User: The target is a helix-turn-helix transcriptional regulator from Bacillota, possibly just one domain of it. How does this 92-residue minibinder sit against it?

Target sequence: MDIIKVFGTNLKKYRTRMGLSQEDFADRCHMHRTYISAIECYRRSISLENIQRIADALEVDTYKLFLEE

Starting design: NKNEANLTPEEKEIVAKAKKTVRELISAAAELLKNIDNYTPSEIDAKLDIIHNRMGQSISLLKEYGVSKSIIKKYSKSFDALIMGIDDKKDQ

Folding the sequences together gives this model.
């Protein structure tokens, strides 16, 4: 499993389903847009704390961000 | 939302501190890029987590207190260029 790709792909999926731009979603998480962009482009390994903050902002269970399609 | 021109003295101090923090984080990103060969990709990502979280919090505060979009774009543009450079070097 490429966990960075799985997480970034799921982040983009759930964010776009919410109708949020990367900037609007980053604001929702109190993060910067380039952080969200880098995750979705598979360029960033992120902390467990930030994984949980992202899941909370997406309003999805955290484990769903690690499910392969 | 608030307009920066109408802030109380206390609110102006909050904004001034947030602007200072943004400039310090831009400097921290520049220093990380300058010294990037001293760190593993994992260490770079850990540092970037902290920098990004503080930048996001500071930018959110500036937006809340009505700092102009043009000022926020200037800070973000400087920061974004540095982050792109760090990520490009990290991937080498």
């Amino acid at each position: 499993m490429d966990i960075i790709k799985v997480f970034g792909t799921n982040l983009k999926k759930y964010r776009t389903r919410m109708g949020l731009s990367q900037e609007d979603f980053a604001d929702r998480c109190h993060m910067h847009r380039t952080y969200i962009s880098a995750i979705e482009c598979y360029r960033r390994s992120i902390s467990l704390e930030n994984i949980q903050r992202i899941a909370d902002a997406l309003e999805v269970d955290t484990y769903k961000l690690f499910l392969e399609e | 939302n608030k307009n920066e021109a109408n802030l109380t003295p206390e609110e102006k101090e909050i904004v001034a501190k947030a602007k200072k923090t943004v400039r310090e984080l831009i400097s921290a990103a520049a220093e990380l890029l300058k010294n990037i060969d001293n760190y593993t990709p994992s260490e770079i990502d850990a540092k970037l987590d902290i920098i990004h979280n503080r930048m996001g919090q500071s930018i959110s505060l500036l937006k809340e207190y009505g700092v102009s979009k043009s000022i926020i774009k200037k800070y973000s543009k400087s920061f974004d260029a540095l982050i792109m450079g760090i990520d490009d070097k990290k991937d080498q």

Advisor: All structures and binding effects here are predictions, and none of these binders has been made or tested. The binder uses its second and third helices. On helix 2, Asp45 and Leu48 lie against the target's Arg44, Asp49 and His52 meet its Tyr35, and Lys63 pairs with its Glu23 and Asp27. The binder's Met55 and Phe79 flank the target's His32. On helix 3, Asp80, Asp87, Asp88 and Asp91 form salt bridges with the target's Arg33, Arg43 and Arg44.

User: Each round edits the reference, meaning the best design so far. What does G56V+G85A do?

Advisor: The pair is predicted to destabilize the complex severely, leaving no reliable pose. Gly56, on helix 2, grazes the target's His30, Met31 and His32, while Gly85, on helix 3, has no lasting contact. A branched valine may not fit where the helix passes so close, though the edits aren't separated.

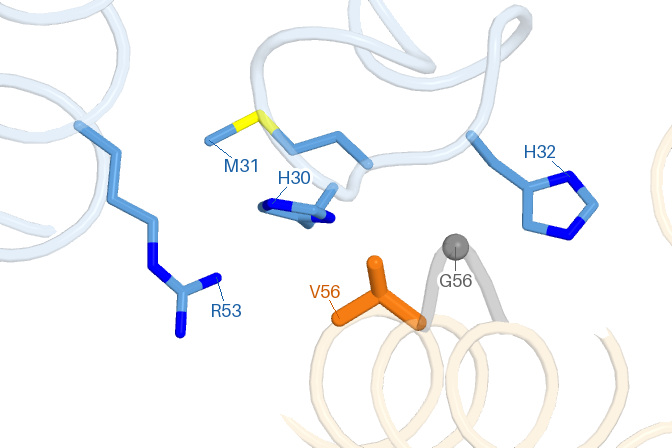
G56V near the target's His30, Met31, His32 and Arg53, with the old residue gray, the new one orange and target residues blue. In every panel, a dashed line is a polar contact in that particular model; some don't hold up in repeat predictions, and the text doesn't count them.

User: And H52R+I59L+F79W?

Advisor: This variant ranks far lower and can't be placed with confidence. In the reference, His52 rests on the target's Thr34 and Tyr35, Ile59 brushes its His32, and Phe79 leans on that same histidine. Arginine could be repelled by the target's nearby Arg44, or tryptophan could be too bulky.

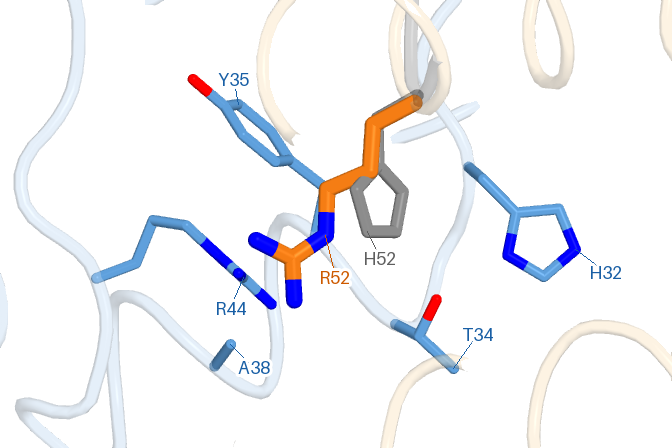
H52R, overlaid on the earlier design's pose, with the target's His32, Thr34, Tyr35, Ala38 and Arg44.

User: What about N53Q+I59T+D88Y?

Advisor: Computed binding goes down sharply, with no dependable pose. The edits lengthen Asn53, which hydrogen-bonds to the target's Asn50, make position 59 more polar, and remove the charge that pairs Asp88 with the target's Arg43. Any of these could contribute.

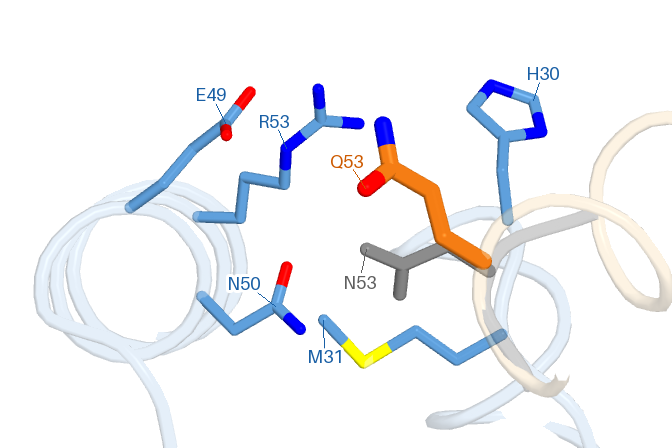
N53Q with the target's His30, Met31, Glu49, Asn50 and Arg53.

User: How does H52E fare?

Advisor: It outperforms the reference in silico and replaces it. Like histidine, Glu52 lies against the target's Thr34 and Tyr35, but it adds hydrogen bonds to Thr34 and the Tyr35 backbone, plus a salt bridge with Arg44. A carboxylate seems well suited to this cluster of donors and positive charge.

Elsewhere, the binder's Ile83 settles against the target's Thr34, and Asp80 replaces Ser76 in bonding to its His32. The binder's Asp45 loses its salt bridge to Arg44, and Asn53 its bond to Asn50.

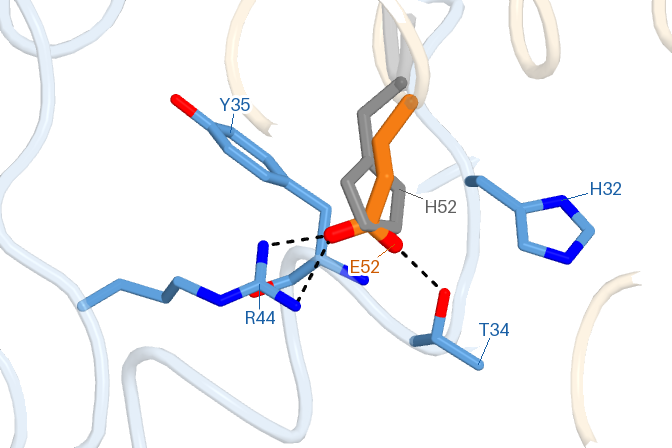
H52E with the target's His32, Thr34, Tyr35 and Arg44.

User: What happens with E52Y+N53D+Q57Y?

Advisor: The combination is computed to be highly unfavorable, and its placement is uncertain. Tyrosine can't reproduce Glu52's salt bridge, a plausible cause. But Asn53, which here touches the target's Met31 and Tyr35 and bonds to its Arg53, also changes, as does Gln57, whose backbone bonds to the target's His30.

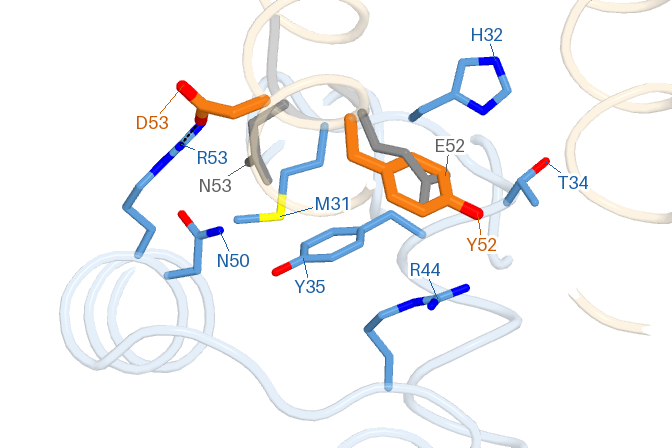
E52Y+N53D with the target's Met31, His32, Thr34, Tyr35, Arg44, Asn50 and Arg53.

User: Does K74S matter?

Advisor: The ranking hardly moves, so the reference stays. Neither lysine nor serine at this helix 3 position keeps up any contact with the target.

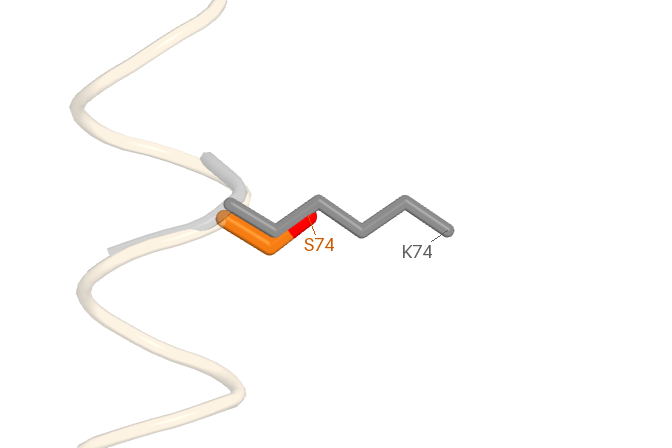
K74S, with no target residue near enough to draw.

User: How about P41K+Q57R?

Advisor: Computed binding is essentially unchanged, and neither edit is kept. Position 41, on helix 2, stays clear of the target. Arg57 preserves the backbone hydrogen bond to the target's His30 but brings a positive charge near its Arg53, with no evident net cost.

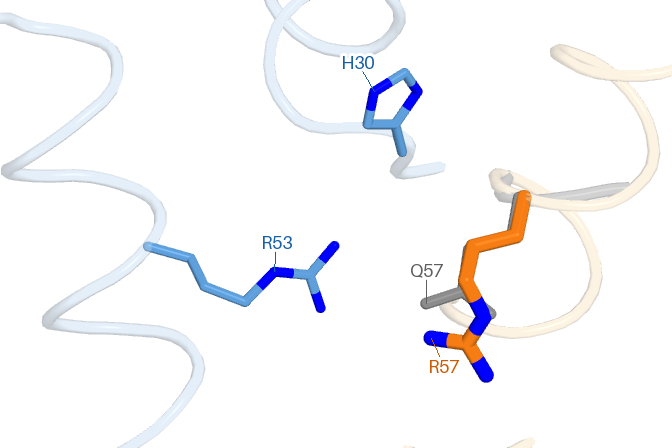
Q57R with the target's His30 and Arg53.

User: And D49E+Q57R?

Advisor: This pair is predicted to stabilize the complex, and it becomes the reference. Asp49, on helix 2, lies against the target's Tyr35 and hydrogen-bonds to Tyr35, Ser47 and Asn50. The longer Glu49 gives up Asn50, keeps the rest and reaches the Ser47 backbone.

Arg57 again sits near the target's Arg53, now without the backbone bond to His30. The binder's Ser60 and Asp80 also lose bonds to His30 and His32, respectively. Since Q57R brought no gain alongside P41K, glutamate's extra reach is the likelier explanation, though D49E isn't isolated.

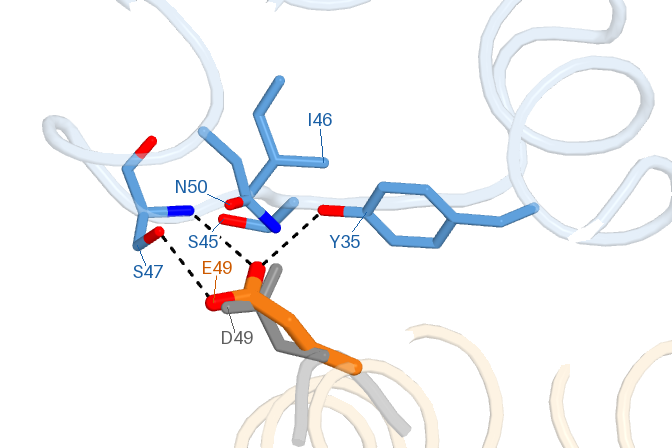
D49E with the target's Tyr35, Ser45, Ile46, Ser47 and Asn50.

User: What does E13A+D37S+S70K do?

Advisor: It ranks about level with the reference and isn't adopted. Positions 13 and 37 are on helix 1, position 70 is on helix 3, and none engages the target before or after.

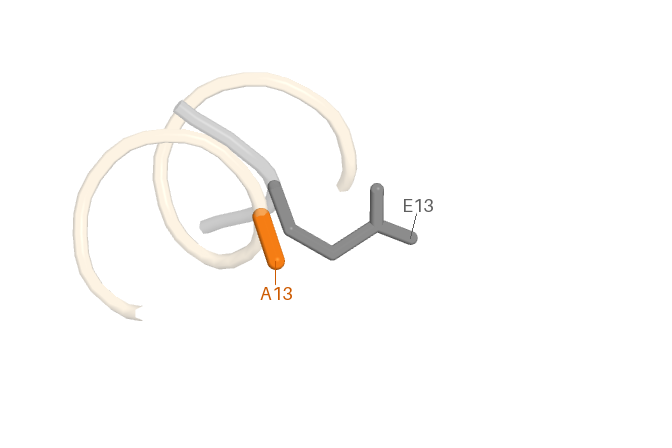
E13A, with no target residue within drawing range.

User: What about G56S+D80E?

Advisor: It underperforms in silico by a wide margin. Where glycine only grazes the target, Ser56 presses against its Met31 and His32 and bonds to the Met31 backbone. Glu80 keeps aspartate's salt bridge to the target's Arg33 and its contact with Thr34.

The contacts alone don't explain the drop. Both side chains grow, so crowding is possible, and a need for glycine at 56 would also fit the round with valine. Neither round separates that position from its companion edit.

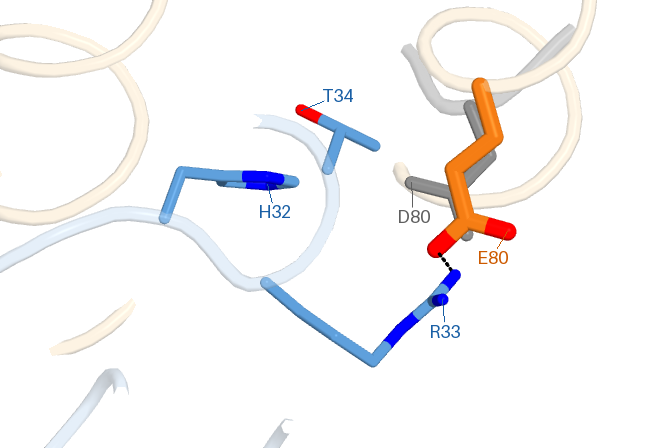
D80E with the target's His32, Arg33 and Thr34.

User: How does L48Q+F79Y compare?

Advisor: It ranks much lower. Gln48 still lies along the target's Arg44, as leucine does, and Tyr79 still meets its His32, but the binder's Glu52 no longer fits snugly against Thr34. Both edits add polar groups to nonpolar contacts, which may be costly, though this round can't divide the blame.

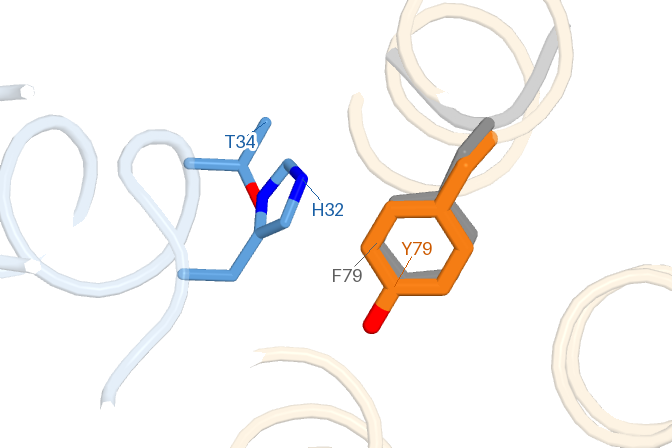
F79Y with the target's His32 and Thr34.

User: And N53M?

Advisor: The predicted effect is about neutral, so asparagine stays. Met53 trades hydrogen bonds with the target's Asn50 and Arg53 for nonpolar contact with its Met31, while the binder's Glu52 gains a backbone bond to His32. The gains and losses apparently balance.

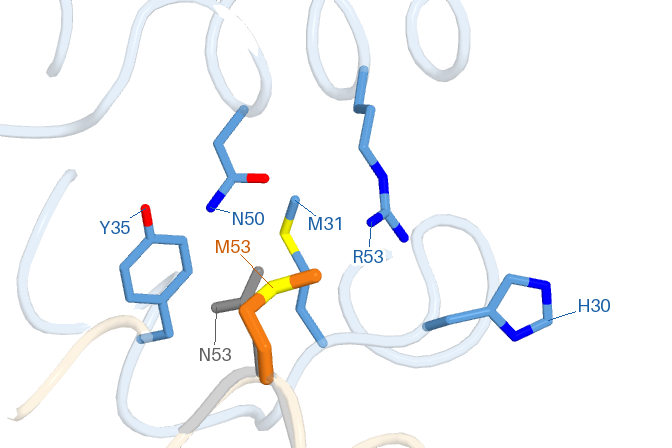
N53M with the target's His30, Met31, Tyr35, Asn50 and Arg53.

User: What comes of L48Y+D87E?

Advisor: Computed binding falls steeply, and no convincing pose emerges. Leu48 and Asp87 both meet the target's Arg44, one through nonpolar contact and the other through a salt bridge. Asp87 also touches the target's Arg43 and bonds to it through its own backbone. Enlarging both may overcrowd this spot.

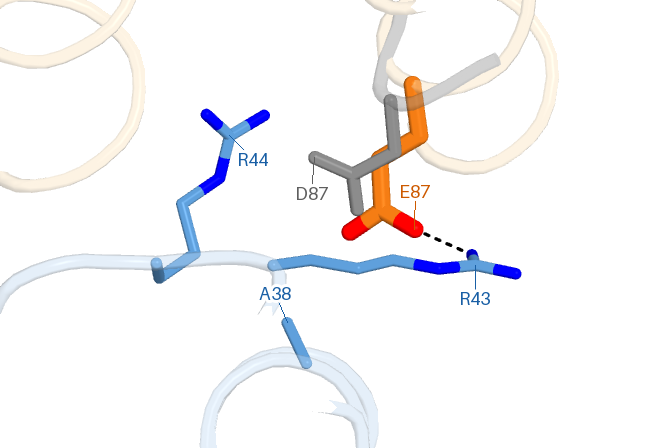
D87E with the target's Ala38, Arg43 and Arg44.

User: What about D45L+K90E?

Advisor: These edits are predicted to destabilize the complex greatly. Leu45 stays against the target's Arg44 but can't make aspartate's hydrogen bond to the Ser45 backbone. Lys90 bonds to the target's Arg43 backbone despite sitting near Arg44, whereas Glu90 makes no lasting contact.

The binder's Glu52, Lys63 and Asp87 also lose interactions, while its Asn53 and Ser60 gain some. The lost bonds to the target's backbone may matter more than relieving the repulsion between like charges.

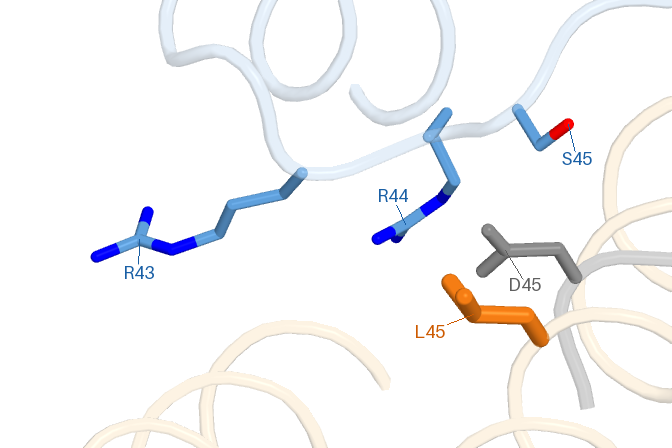
D45L with the target's Arg43, Arg44 and Ser45.

User: How does I83V do?

Advisor: It performs about the same in silico, and isoleucine stays. The smaller valine still reaches the target's Thr34 from helix 3, which seems sufficient, although the binder's Asp87 loses its close fit against Arg43.

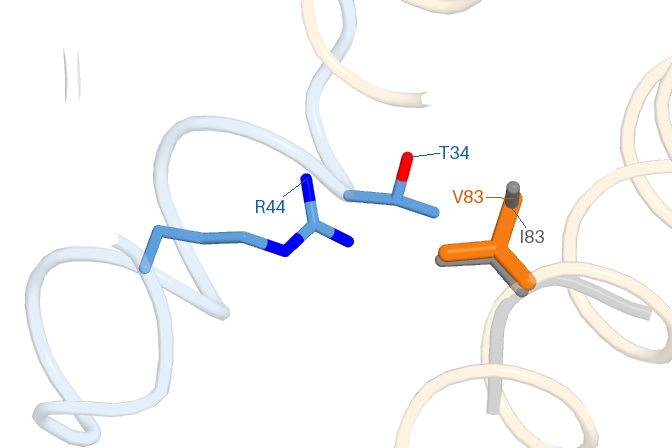
I83V with the target's Thr34 and Arg44.

User: And S70K by itself?

Advisor: Computed binding holds steady, and the edit is dropped. As before, neither serine nor lysine here engages the target.

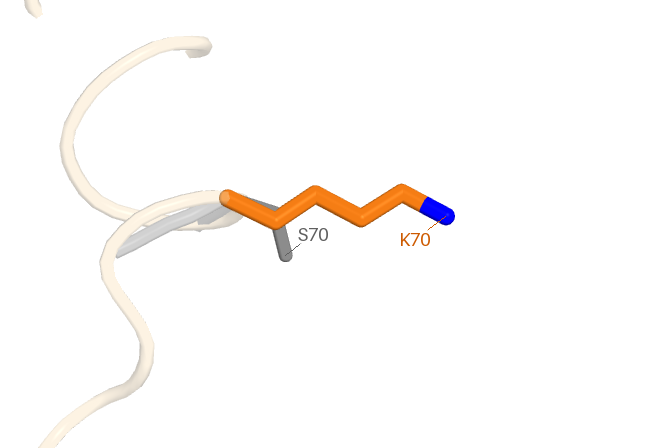
S70K, with no target residue close enough to show.

User: What does E64K do?

Advisor: The variant ranks roughly even, leaving the reference in place. This helix 2 position has no persistent target contact with either charge.

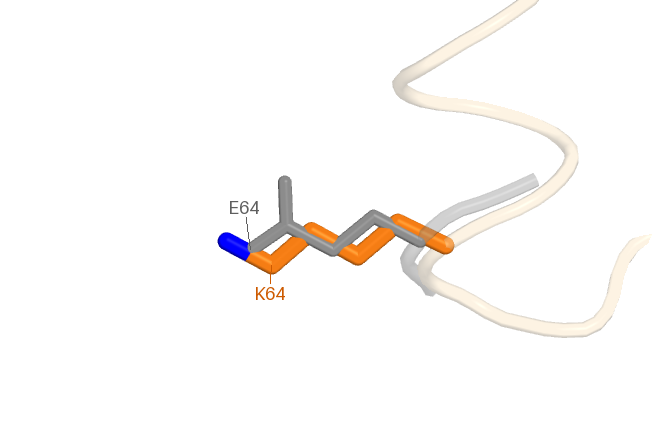
E64K, with no target residue near enough to appear.

User: And P41K+E64K+G85K?

Advisor: The trio is computed to be favorable and becomes the reference. None of these positions holds a target contact before or after. The binder's Asp80 regains its hydrogen bond to the target's His32, and Asp87 loosens against Arg43, but the contacts offer no clear explanation.

Lysine favors a helix more than glycine does, so Lys85 might steady helix 3, although it isn't isolated. Room for lysine there also points toward valine, rather than alanine, as the problem in G56V+G85A.

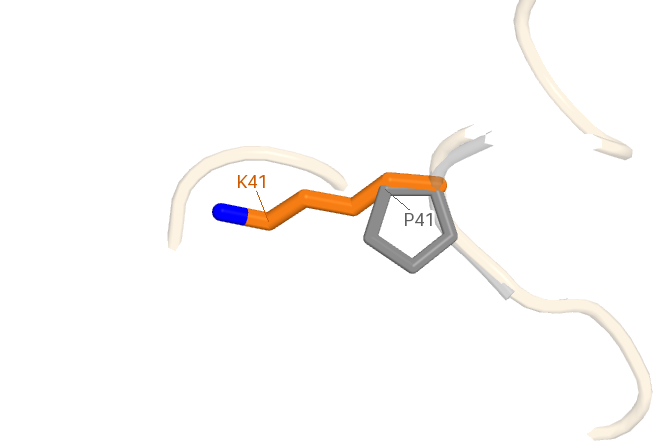
P41K, with no target residue close enough to draw.

User: What about F79Y alone?

Advisor: It ranks far lower, and phenylalanine stays. Tyr79 still lies against the target's His32, but the binder's Asp80 loses its bond to that histidine, Ile83 leaves the target's Thr34, and Asn53 lets go of the target's Arg53. The added hydroxyl probably fits poorly and shifts its neighbors. This edit could account for the L48Q+F79Y result, leaving the effect of Gln48 unknown.

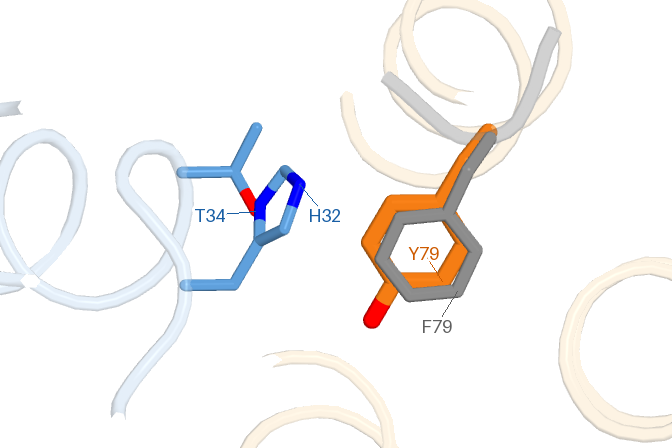
F79Y beside the target's His32 and Thr34.

User: Which design comes out best overall?

Advisor: The one carrying P41K+D49E+H52E+Q57R+E64K+G85K. It ranks far higher than the start, and its interface is predicted with confidence.

Final design: NKNEANLTPEEKEIVAKAKKTVRELISAAAELLKNIDNYTKSEIDAKLEIIENRMGRSISLLKKYGVSKSIIKKYSKSFDALIMKIDDKKDQ

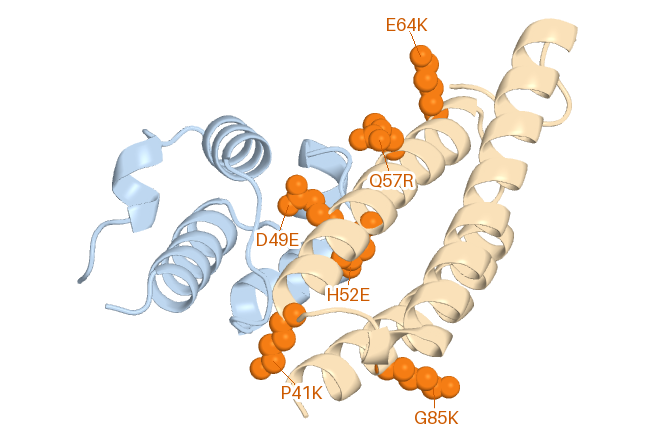
The whole final complex, with the target pale blue, the binder pale orange and side chains that differ from the start as orange spheres.

User: So what does this target want from a binder?

Advisor: The predictions favor acidic side chains facing its arginines and hydrogen-bond donors. The clearest case is the binder's Glu52, which links the target's Thr34, Tyr35 and Arg44. Glu49 reaching Tyr35 and Ser47 is also favored, on less direct evidence. The binder's Asp80, Asp87, Asp88 and Asp91 pair with the target's Arg33, Arg43 and Arg44, while Lys63 complements its Glu23 and Asp27. The binder's Asp45 and Lys90 hold the backbone of the target's loop.

Nonpolar contacts complete the modelled interface: the binder's Met55 and Phe79 against His32, Leu48 along Arg44, and isoleucine or valine at 83 against Thr34. Position 53 accepts asparagine or methionine, and most edits away from the interface change little.

The predictions argue most directly against tyrosine at 79. On evidence from combined edits only, they also discourage replacing Gly56, putting arginine or tyrosine at 52, lengthening Asp80 or Asp87, and giving up the backbone bonds made by Asp45 and Lys90.